The target was an HTH marR-type domain-containing protein from Streptomycetaceae.

Target sequence: MARALELPNYIGHLIRRAEQVHTALWAQHVSREITSQKFAILNALSRDPGVDQRTLGRLTSLDRSTVNLMVRRLTDQALVSQVRDEEDRRRTLLSLTDEGAALLDSLIAPAERINELLLRSLPEGERAIAVDILSRLASLDEGSLRGRA

Starting minibinder sequence: SLEEEKAKVFTELLNMSDADDIDDFIDKAYDRINEALKAGILTELEAENYVQEMKAEFEEKKAASQ

This is the structural model for those sequences.
């Protein structure tokens, strides 16, 4: 008999399924044009304007190539501006344009609503624990799991 | 058809995944992704998914390379 996992109880499957739910809610209620990853970039630049791509990747937990692609796209859409660092001309500093800031502002309330929708799907007494569990899992990296490279 | 156009974009991106490194892949893919988005062939989410799939293929090919 071939061996198989019980997917409904396999945490990797549960994580993948939860991400699919969030992605669907985002597209339906927040934006089909600005994905949640691009939103994370816009939000990070609103809080910390004038950072380079490496810092932005750290702030958003996105790898370097993903940040590079997203920044190129957002710049082409006139939502992000890039200015060469006068003190280190090998890098650029990133900030929101007025259009980017306005767009981000329009997405905040819808994003908060889907967050509330997800939490309200849980009994009130379980909401804080669910956030804590997800926060703990999201704080892990490959190095912390002794499979680190 | 739209599905045929999407498949064509996917195949072009797959061919780019044979690049020497991830930076070279992203440089080659950027213009194609942007064109597909502008033409309405891909949505923003589909473009992100395609890139993620191709990055996984790139990493798999690099790991298999001895």
């Amino acid at each position: 008999m071939a061996r198989a996992l019980e997917l409904p109880n396999y945490i990797g499957h549960l994580i993948r399924r939860a991400e699919q739910v969030h992605t669907a809610l985002w597209a339906q209620h927040v934006s089909r044009e600005i994905t949640s990853q691009k939103f994370a970039i816009l939000n990070a630049l609103s809080r910390d304007p004038g950072v380079d791509q490496r810092t932005l990747g750290r702030l958003t937990s996105l790898d370097r190539s993903t940040v590079n692609l997203m920044v190129r796209r957002l710049t082409d859409q006139a939502l992000v501006s890039q200015v060469r660092d006068e003190e280190d001309r090998r890098r650029t500093l990133l900030s929101l344009t007025d259009e980017g800031a306005a767009l981000l502002d329009s997405l905040i309330a819808p994003a908060e609503r889907i967050n509330e929708l997800l939490l309200r799907s849980l009994p009130e007494g379980e909401r804080a624990i669910a956030v804590d569990i997800l926060s703990r899992l999201a704080s892990l990296d490959e190095g912390s799991l002794r499979g680190r490279a | 058809s739209l599905e045929e156009e999407k498949a064509k974009v996917f195949t072009e991106l797959l061919n780019m995944s044979d690049a020497d490194d991830i930076d070279d892949f992203i440089d080659k893919a950027y213009d194609r992704i942007n064109e597909a988005l502008k033409a309405g062939i891909l949505t923003e989410l589909e473009a992100e998914n395609y890139v993620q799939e191709m990055k996984a293929e790139f990493e798999e090919k690099k790991a298999a390379s001895q």

All structures and binding outcomes described here were computed, and none were measured.

Variant 1 combined I22->Q and E48->D and gave a predicted loss against the starting design. Binder I22, on helix 2, had only grazed target R64 and S65, whereas E48, on helix 3, had hydrogen-bonded to target T35 and Q37 and lain against T35 and M70. The variant could not be placed reliably on the target. Aspartate is one carbon shorter than glutamate and may have fallen short of those partners, though the two swaps were not separated.

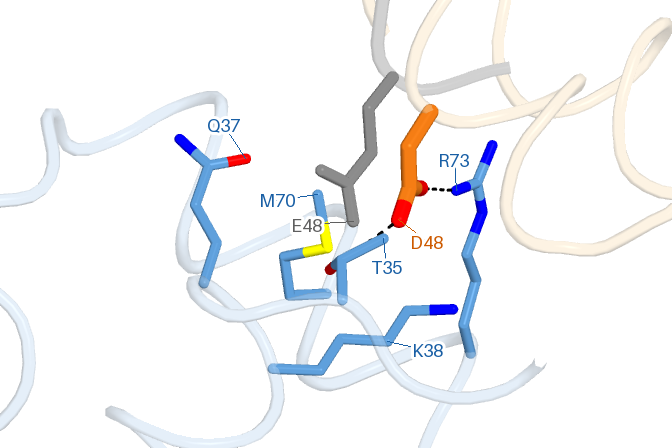
E48->D near target T35, Q37 and M70, with the old side chain in gray, the new one in orange and target residues in blue. These views use one predicted model apiece and draw its polar contacts as dashes; some don't hold up in repeat predictions, and the text doesn't count them.

Variant 2, Y30->N, was predicted to bind more weakly than the starting design. From binder helix 2, the tyrosine had rested against target L69, R72 and R73, hydrogen-bonding to D76 and to the backbone of R72. With asparagine, no dependable binding arrangement emerged. The smaller side chain probably left much of that patch uncovered, with nothing else to fill it.

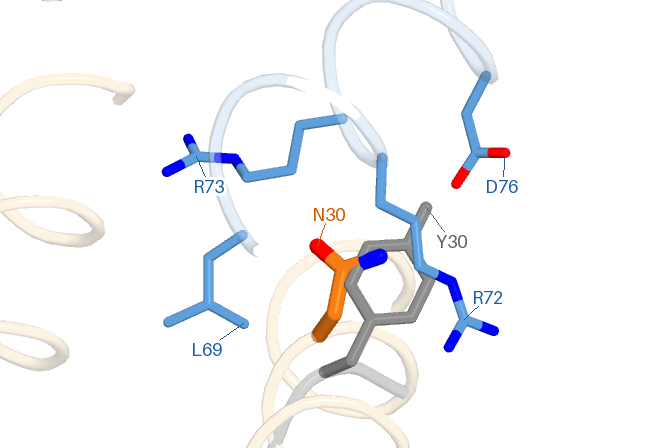
Y30->N with target L69, R72, R73 and D76.

In variant 3, I22->V and E44->T together brought a predicted loss. Binder E44, on helix 3, had formed salt bridges with target K38 and R73 while lying against target E33. Neutral threonine cannot make such bridges, and the variant's position on the target was uncertain. The missing charge seemed a likelier cause than the trimming of peripheral I22, but that was an inference.

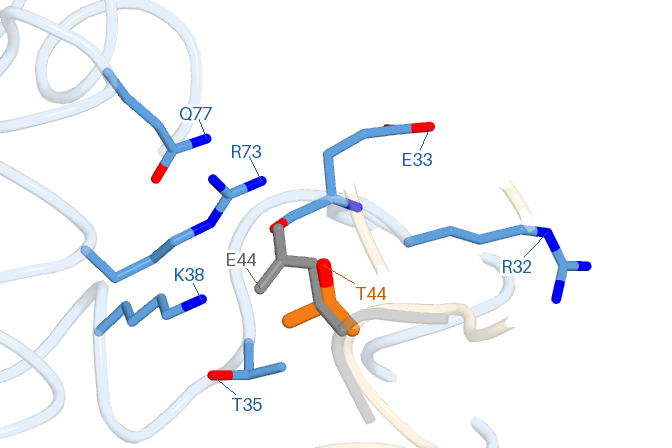
E44->T near target E33, K38 and R73, with the variant laid onto the earlier design's pose.

Variant 4 carried E44->S, L45->K and E48->P, all on binder helix 3, and was predicted to bind more weakly. It had no well-defined bound structure. The swaps removed the acid facing target K38 and R73, put a positive charge where leucine had touched target T23, and gave up the hydrogen bonds to target T35 and Q37. Proline also tends to break helices, so several explanations were plausible.

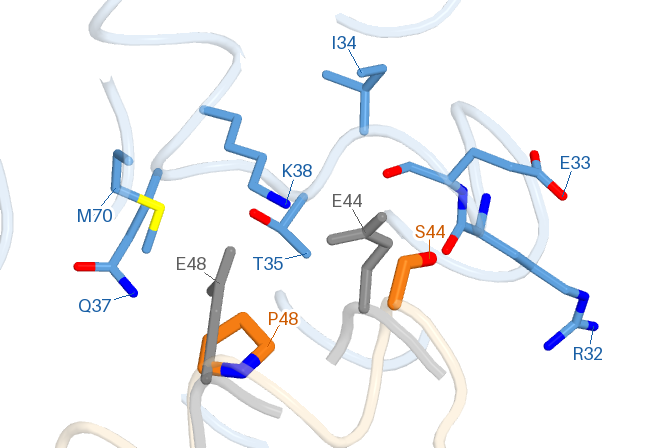
E44->S and E48->P near target T35, Q37, K38 and M70, with the variant overlaid on the earlier design's pose.

A predicted loss followed from D23->N, D27->P and L37->F in variant 5. Along binder helix 2, D23 had made a salt bridge with target R64, D27 had made one with R72, and L37 had leaned on R73. No trustworthy complex was obtained. Neutralizing the acids, putting proline in the helix or enlarging the leucine could each have contributed.

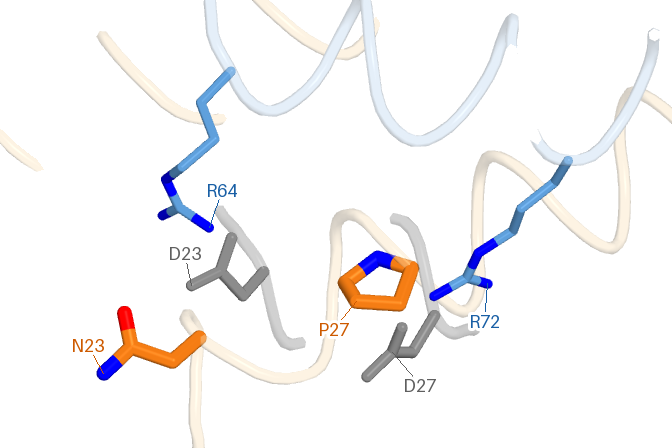
D27->P and D23->N with target R64 and R72, the variant laid onto the earlier design's pose.

Variant 6 made the single swap V51->N, for a predicted loss. The valine, on binder helix 3, had made a hydrophobic contact with target L69, and the asparagine version had no convincing placement. An amide beside a leucine gives up water without gaining a hydrogen-bond partner, which suggested that this position needed a nonpolar side chain. The starting design was still the running best.

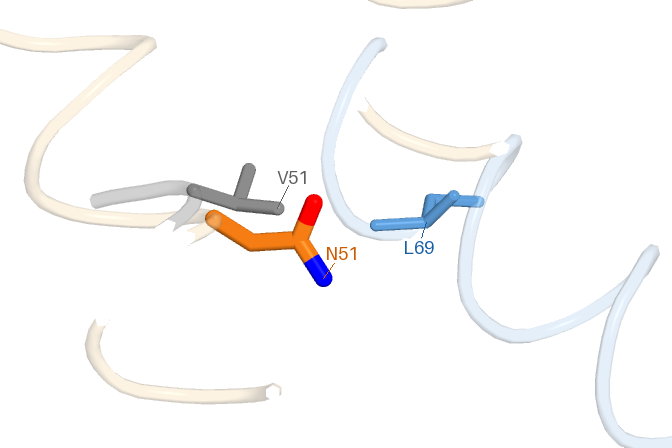
V51->N beside target L69, with the variant overlaid on the earlier design's pose.

Variant 7 paired Y30->N with N34->M and gave a predicted gain. Binder N30 hydrogen-bonded to target N68 and the backbone of S65, while still touching L69 and R72. One helical turn along, N34 had offered a hydrogen bond to target R73; M34 instead spread across L69, R72, R73 and D76, the patch the tyrosine had occupied. Elsewhere, binder D31 gained a salt bridge with target R72 and binder I26 reached R64 and N68, while binder K55 lost its hydrogen bonds to S65 and T66.

Since Y30->N alone had been a predicted loss, the methionine made the difference in this background, probably by taking over the ring's packing role. N34->M was not tried with the tyrosine in place. Both swaps were carried into the new running best.

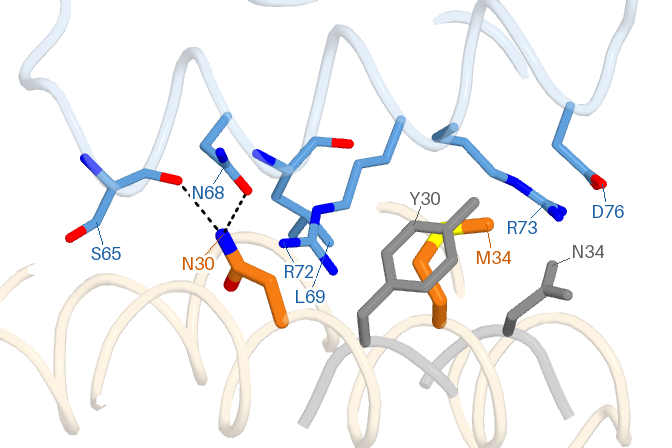
Y30->N and N34->M with target S65, N68, L69, R72, R73 and D76.

With D23->E and A47->M, variant 8 was predicted to bind much more weakly than the running best. Binder D23 had been salt-bridged to target R64, and A47, on helix 3, had just brushed target L69. The new complex was too uncertain to read contacts from. Glutamate kept the charge, so crowding by methionine in an alanine-sized space was a reasonable suspicion, though the longer acid could not be cleared.

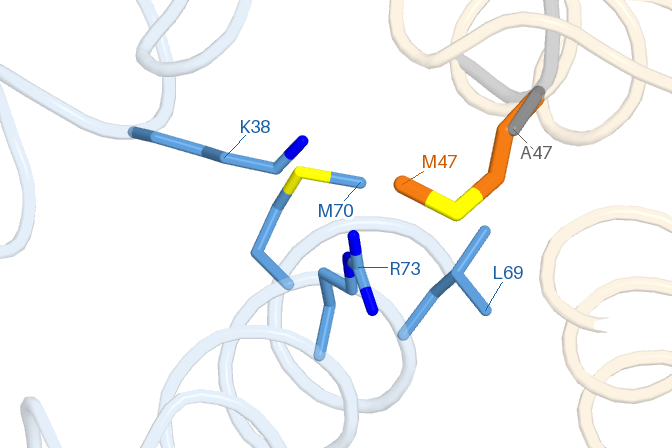
A47->M with target K38, L69, M70 and R73.

Variant 9, with I26->F, I33->Y and V51->I, showed a large predicted loss. Binder I26 had sat against target R64, S65 and N68, I33 on the same helix against L69, and V51 against S65 and L69. All three swaps added bulk, and the variant found no reliable fit. The larger side chains may have held the binder's helices away from the target helix bearing S65 and L69.

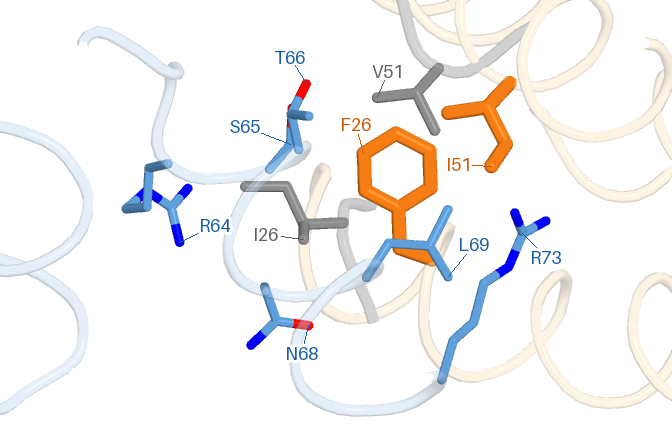
I26->F and V51->I near target R64, S65, N68 and L69.

E44->K alone, in variant 10, caused a large predicted loss. The binder's glutamate had paired with target K38 and R73, and lysine brought a positive charge to those same positive neighbors. Repulsion in place of attraction was the likely reason, although no credible bound structure was available to show it.

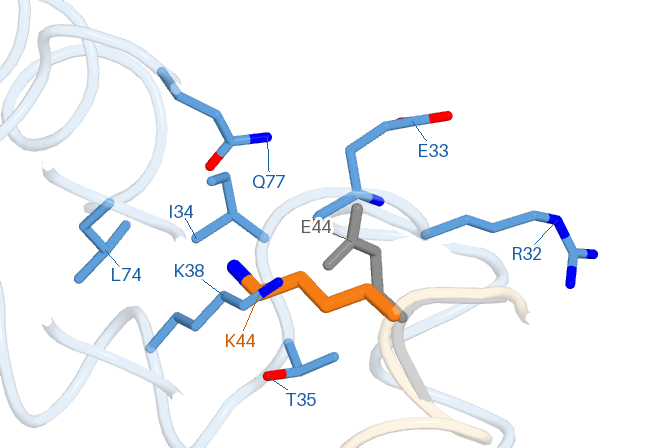
E44->K near target E33, T35 and K38, with the variant laid onto the earlier design's pose.

Variant 11, E44->D, was predicted to bind much more tightly. Binder D44 kept the salt bridges to target K38 and R73 and the contact with E33, and also nestled against K38. So small a change in contacts did not fully explain the size of the effect. The shorter, less flexible side chain may have held its charge in a better spot. This variant became the running best.

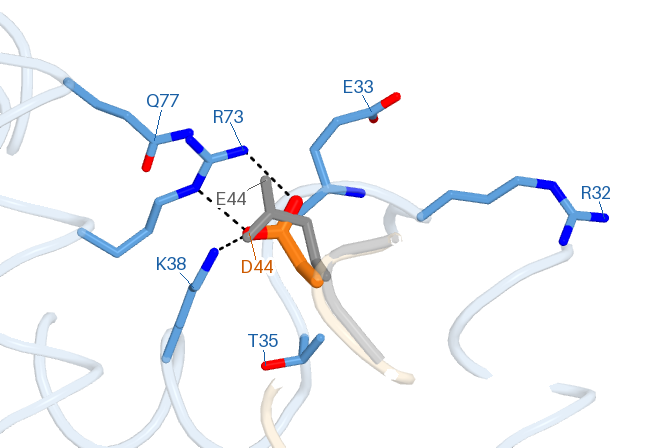
E44->D with target E33, T35, K38 and R73.

Variant 12 introduced I22->V, A29->I and K55->W, and the result was a predicted gain. On binder helix 3, K55 had by then touched only target D63, whereas the broad tryptophan ring covered D63, R64 and S65. V22 grazed target R64 as the isoleucine had, and position 29 on helix 2 made no consistent target contact before or after. Binder E48 gained a salt bridge with target K38, and binder Q52 gained a hydrogen bond to Q37 and a contact with T66. Packing was lost between binder K38 and target D76, binder D44 and target K38, and binder L45 and target T23.

The tryptophan was the most visible contributor, but no variant isolated it. All three swaps entered the running best.

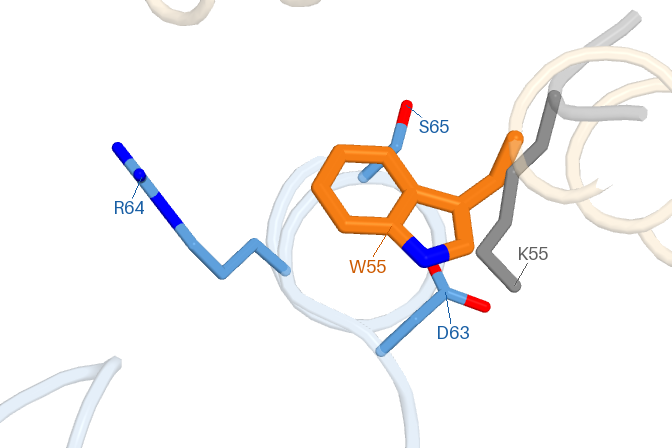
K55->W with target D63, R64 and S65.

For variant 13, L37->F, the predicted loss was large. Both side chains lay against target R73, so the direct contact explained little. Binder N30 gained a hydrogen bond to target S65 but lost touch with R72, and binder L45 came away from target T35. The rigid ring may have nudged the binder out of its seat. This swap had also been part of the predicted loss in variant 5, but here it stood alone.

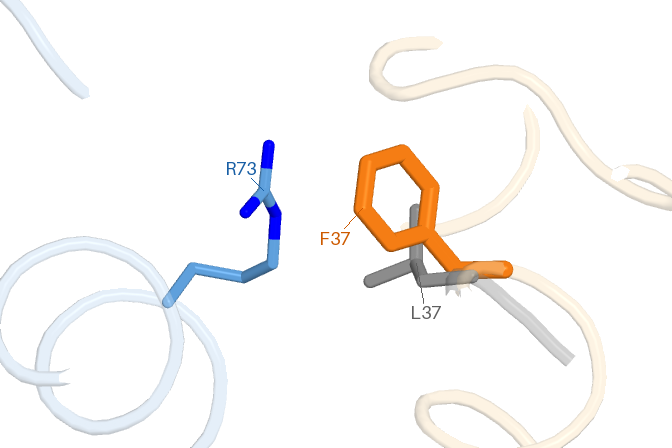
L37->F beside target R73.

Variant 14 combined D31->S, I33->Y and A63->D and was predicted to bind far more weakly. At binder position 31, the salt bridge with target R72 became a hydrogen bond from a neutral side chain. Y33 still met target L69, but with a larger, more polar group. Binder A63, on helix 3, had skimmed target R146, and the aspartate made no lasting contact despite its complementary charge. The lost bridge and the added bulk were both plausible causes.

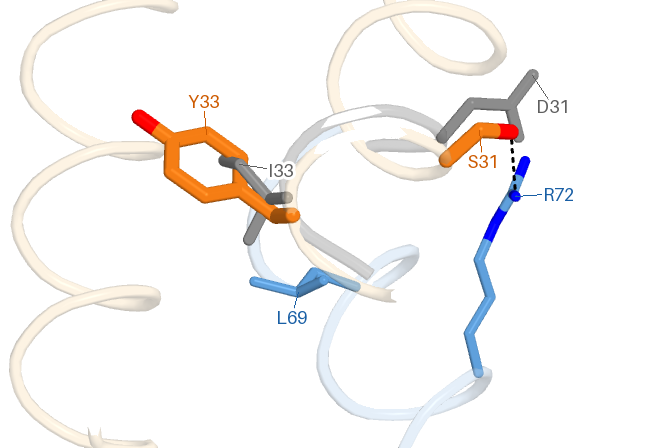
D31->S and I33->Y with target L69 and R72.

A large predicted loss came with D31->E, D44->W and A63->Y in variant 15, whose bound structure remained unresolved. Binder D31 had bridged to target R72, and glutamate at least preserved that charge; A63 had been marginal, near target R146. Tryptophan, however, replaced the acid engaging target K38 and R73 with a bulky neutral ring. Earlier results at position 44 made it the main suspect, without proving it responsible.

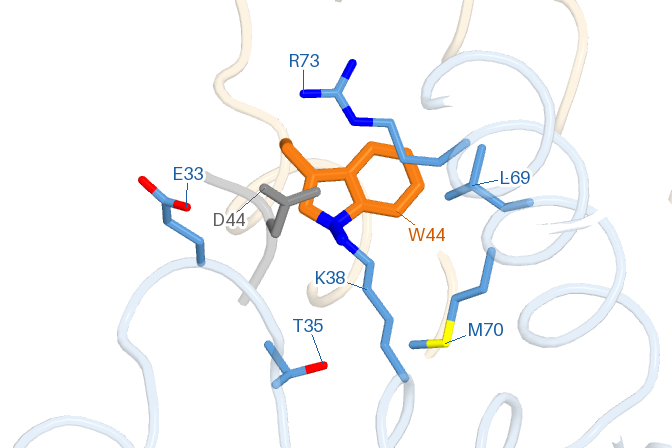
D44->W near target E33, T35, K38 and R73.

Variant 16, D44->R, was predicted to bind much more weakly and could not be positioned with any certainty. Arginine removed the binder's salt bridges to target K38 and R73 and presumably repelled both. Every variant lacking an acid at this position had shown a predicted loss.

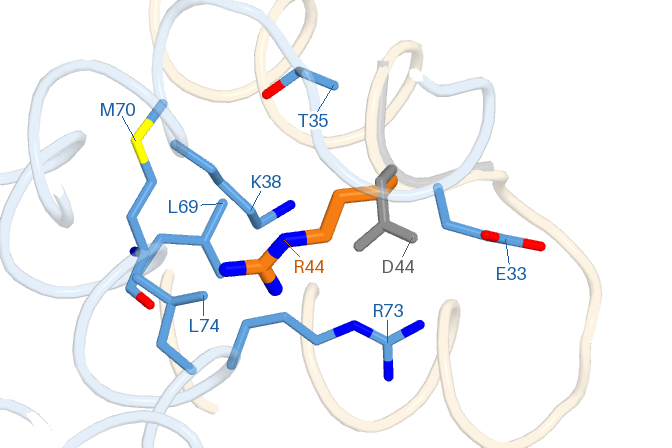
D44->R near target E33, K38 and R73, with the variant overlaid on the earlier design's pose.

In variant 17, I33->V and M34->S produced a predicted loss. Binder V33 kept the contact with target L69. M34 had covered target L69, R72, R73 and D76, but serine only just reached L69 and R72. Binder K38 also lost its salt bridge with target D76, and binder L45 its contact with target T35. The uncovered patch was the likelier cause, consistent with variant 7, though the smaller valine may have contributed.

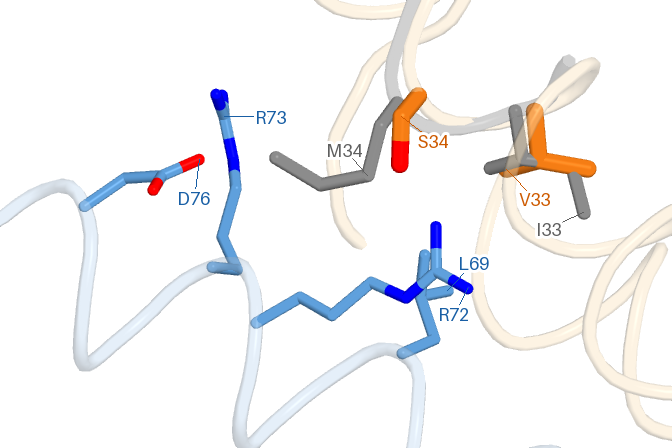
M34->S and I33->V with target L69, R72, R73 and D76.

The best design overall was variant 12, carrying I22->V, A29->I, Y30->N, N34->M, E44->D and K55->W. It was predicted to bind much more tightly than the starting design, with a confidently modelled interface.

Final sequence: SLEEEKAKVFTELLNMSDADDVDDFIDKINDRIMEALKAGILTDLEAENYVQEMWAEFEEKKAASQ

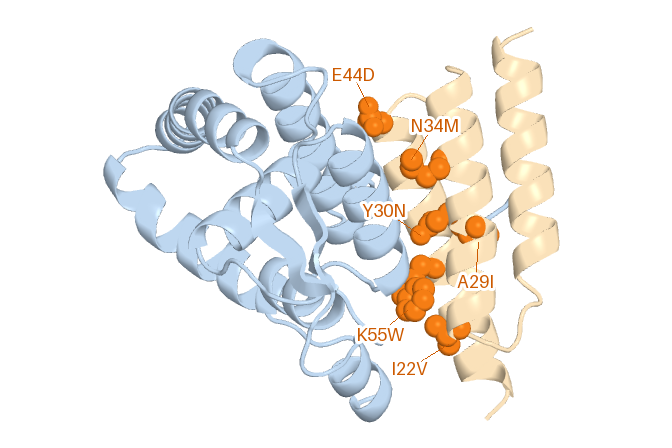
The whole final complex, with the target in pale blue, the binder in pale orange and side chains that differ from the start as orange spheres.

Against this target, the predictions favored acids facing the basic residues and moderately sized nonpolar side chains around target L69. The clearest preference was at binder position 44, where aspartate suited target K38 and R73 much better than glutamate did. Binder D23 paired with target R64, and binder D27 and D31 with target R72, although none was tested alone. Binder E48 and Q52 supplied hydrogen bonds in the region of target T35 and Q37, and binder K38 answered target D76.

For packing, the predictions favored a long, flexible methionine at binder position 34 alongside the small, hydrogen-bonding N30, with valine at 51, leucine at 37 and isoleucines at 26 and 33. A large ring was accommodated at 55, over target D63, R64 and S65. They argued against a positive charge at 44, asparagine at 51, phenylalanine at 37, and shrinking Y30 without filling the space from position 34. Less directly, because these swaps came in groups, they also disfavored helical prolines, a neutral residue at 44, a shorter acid at 48 and added bulk at 26, 33 or 47.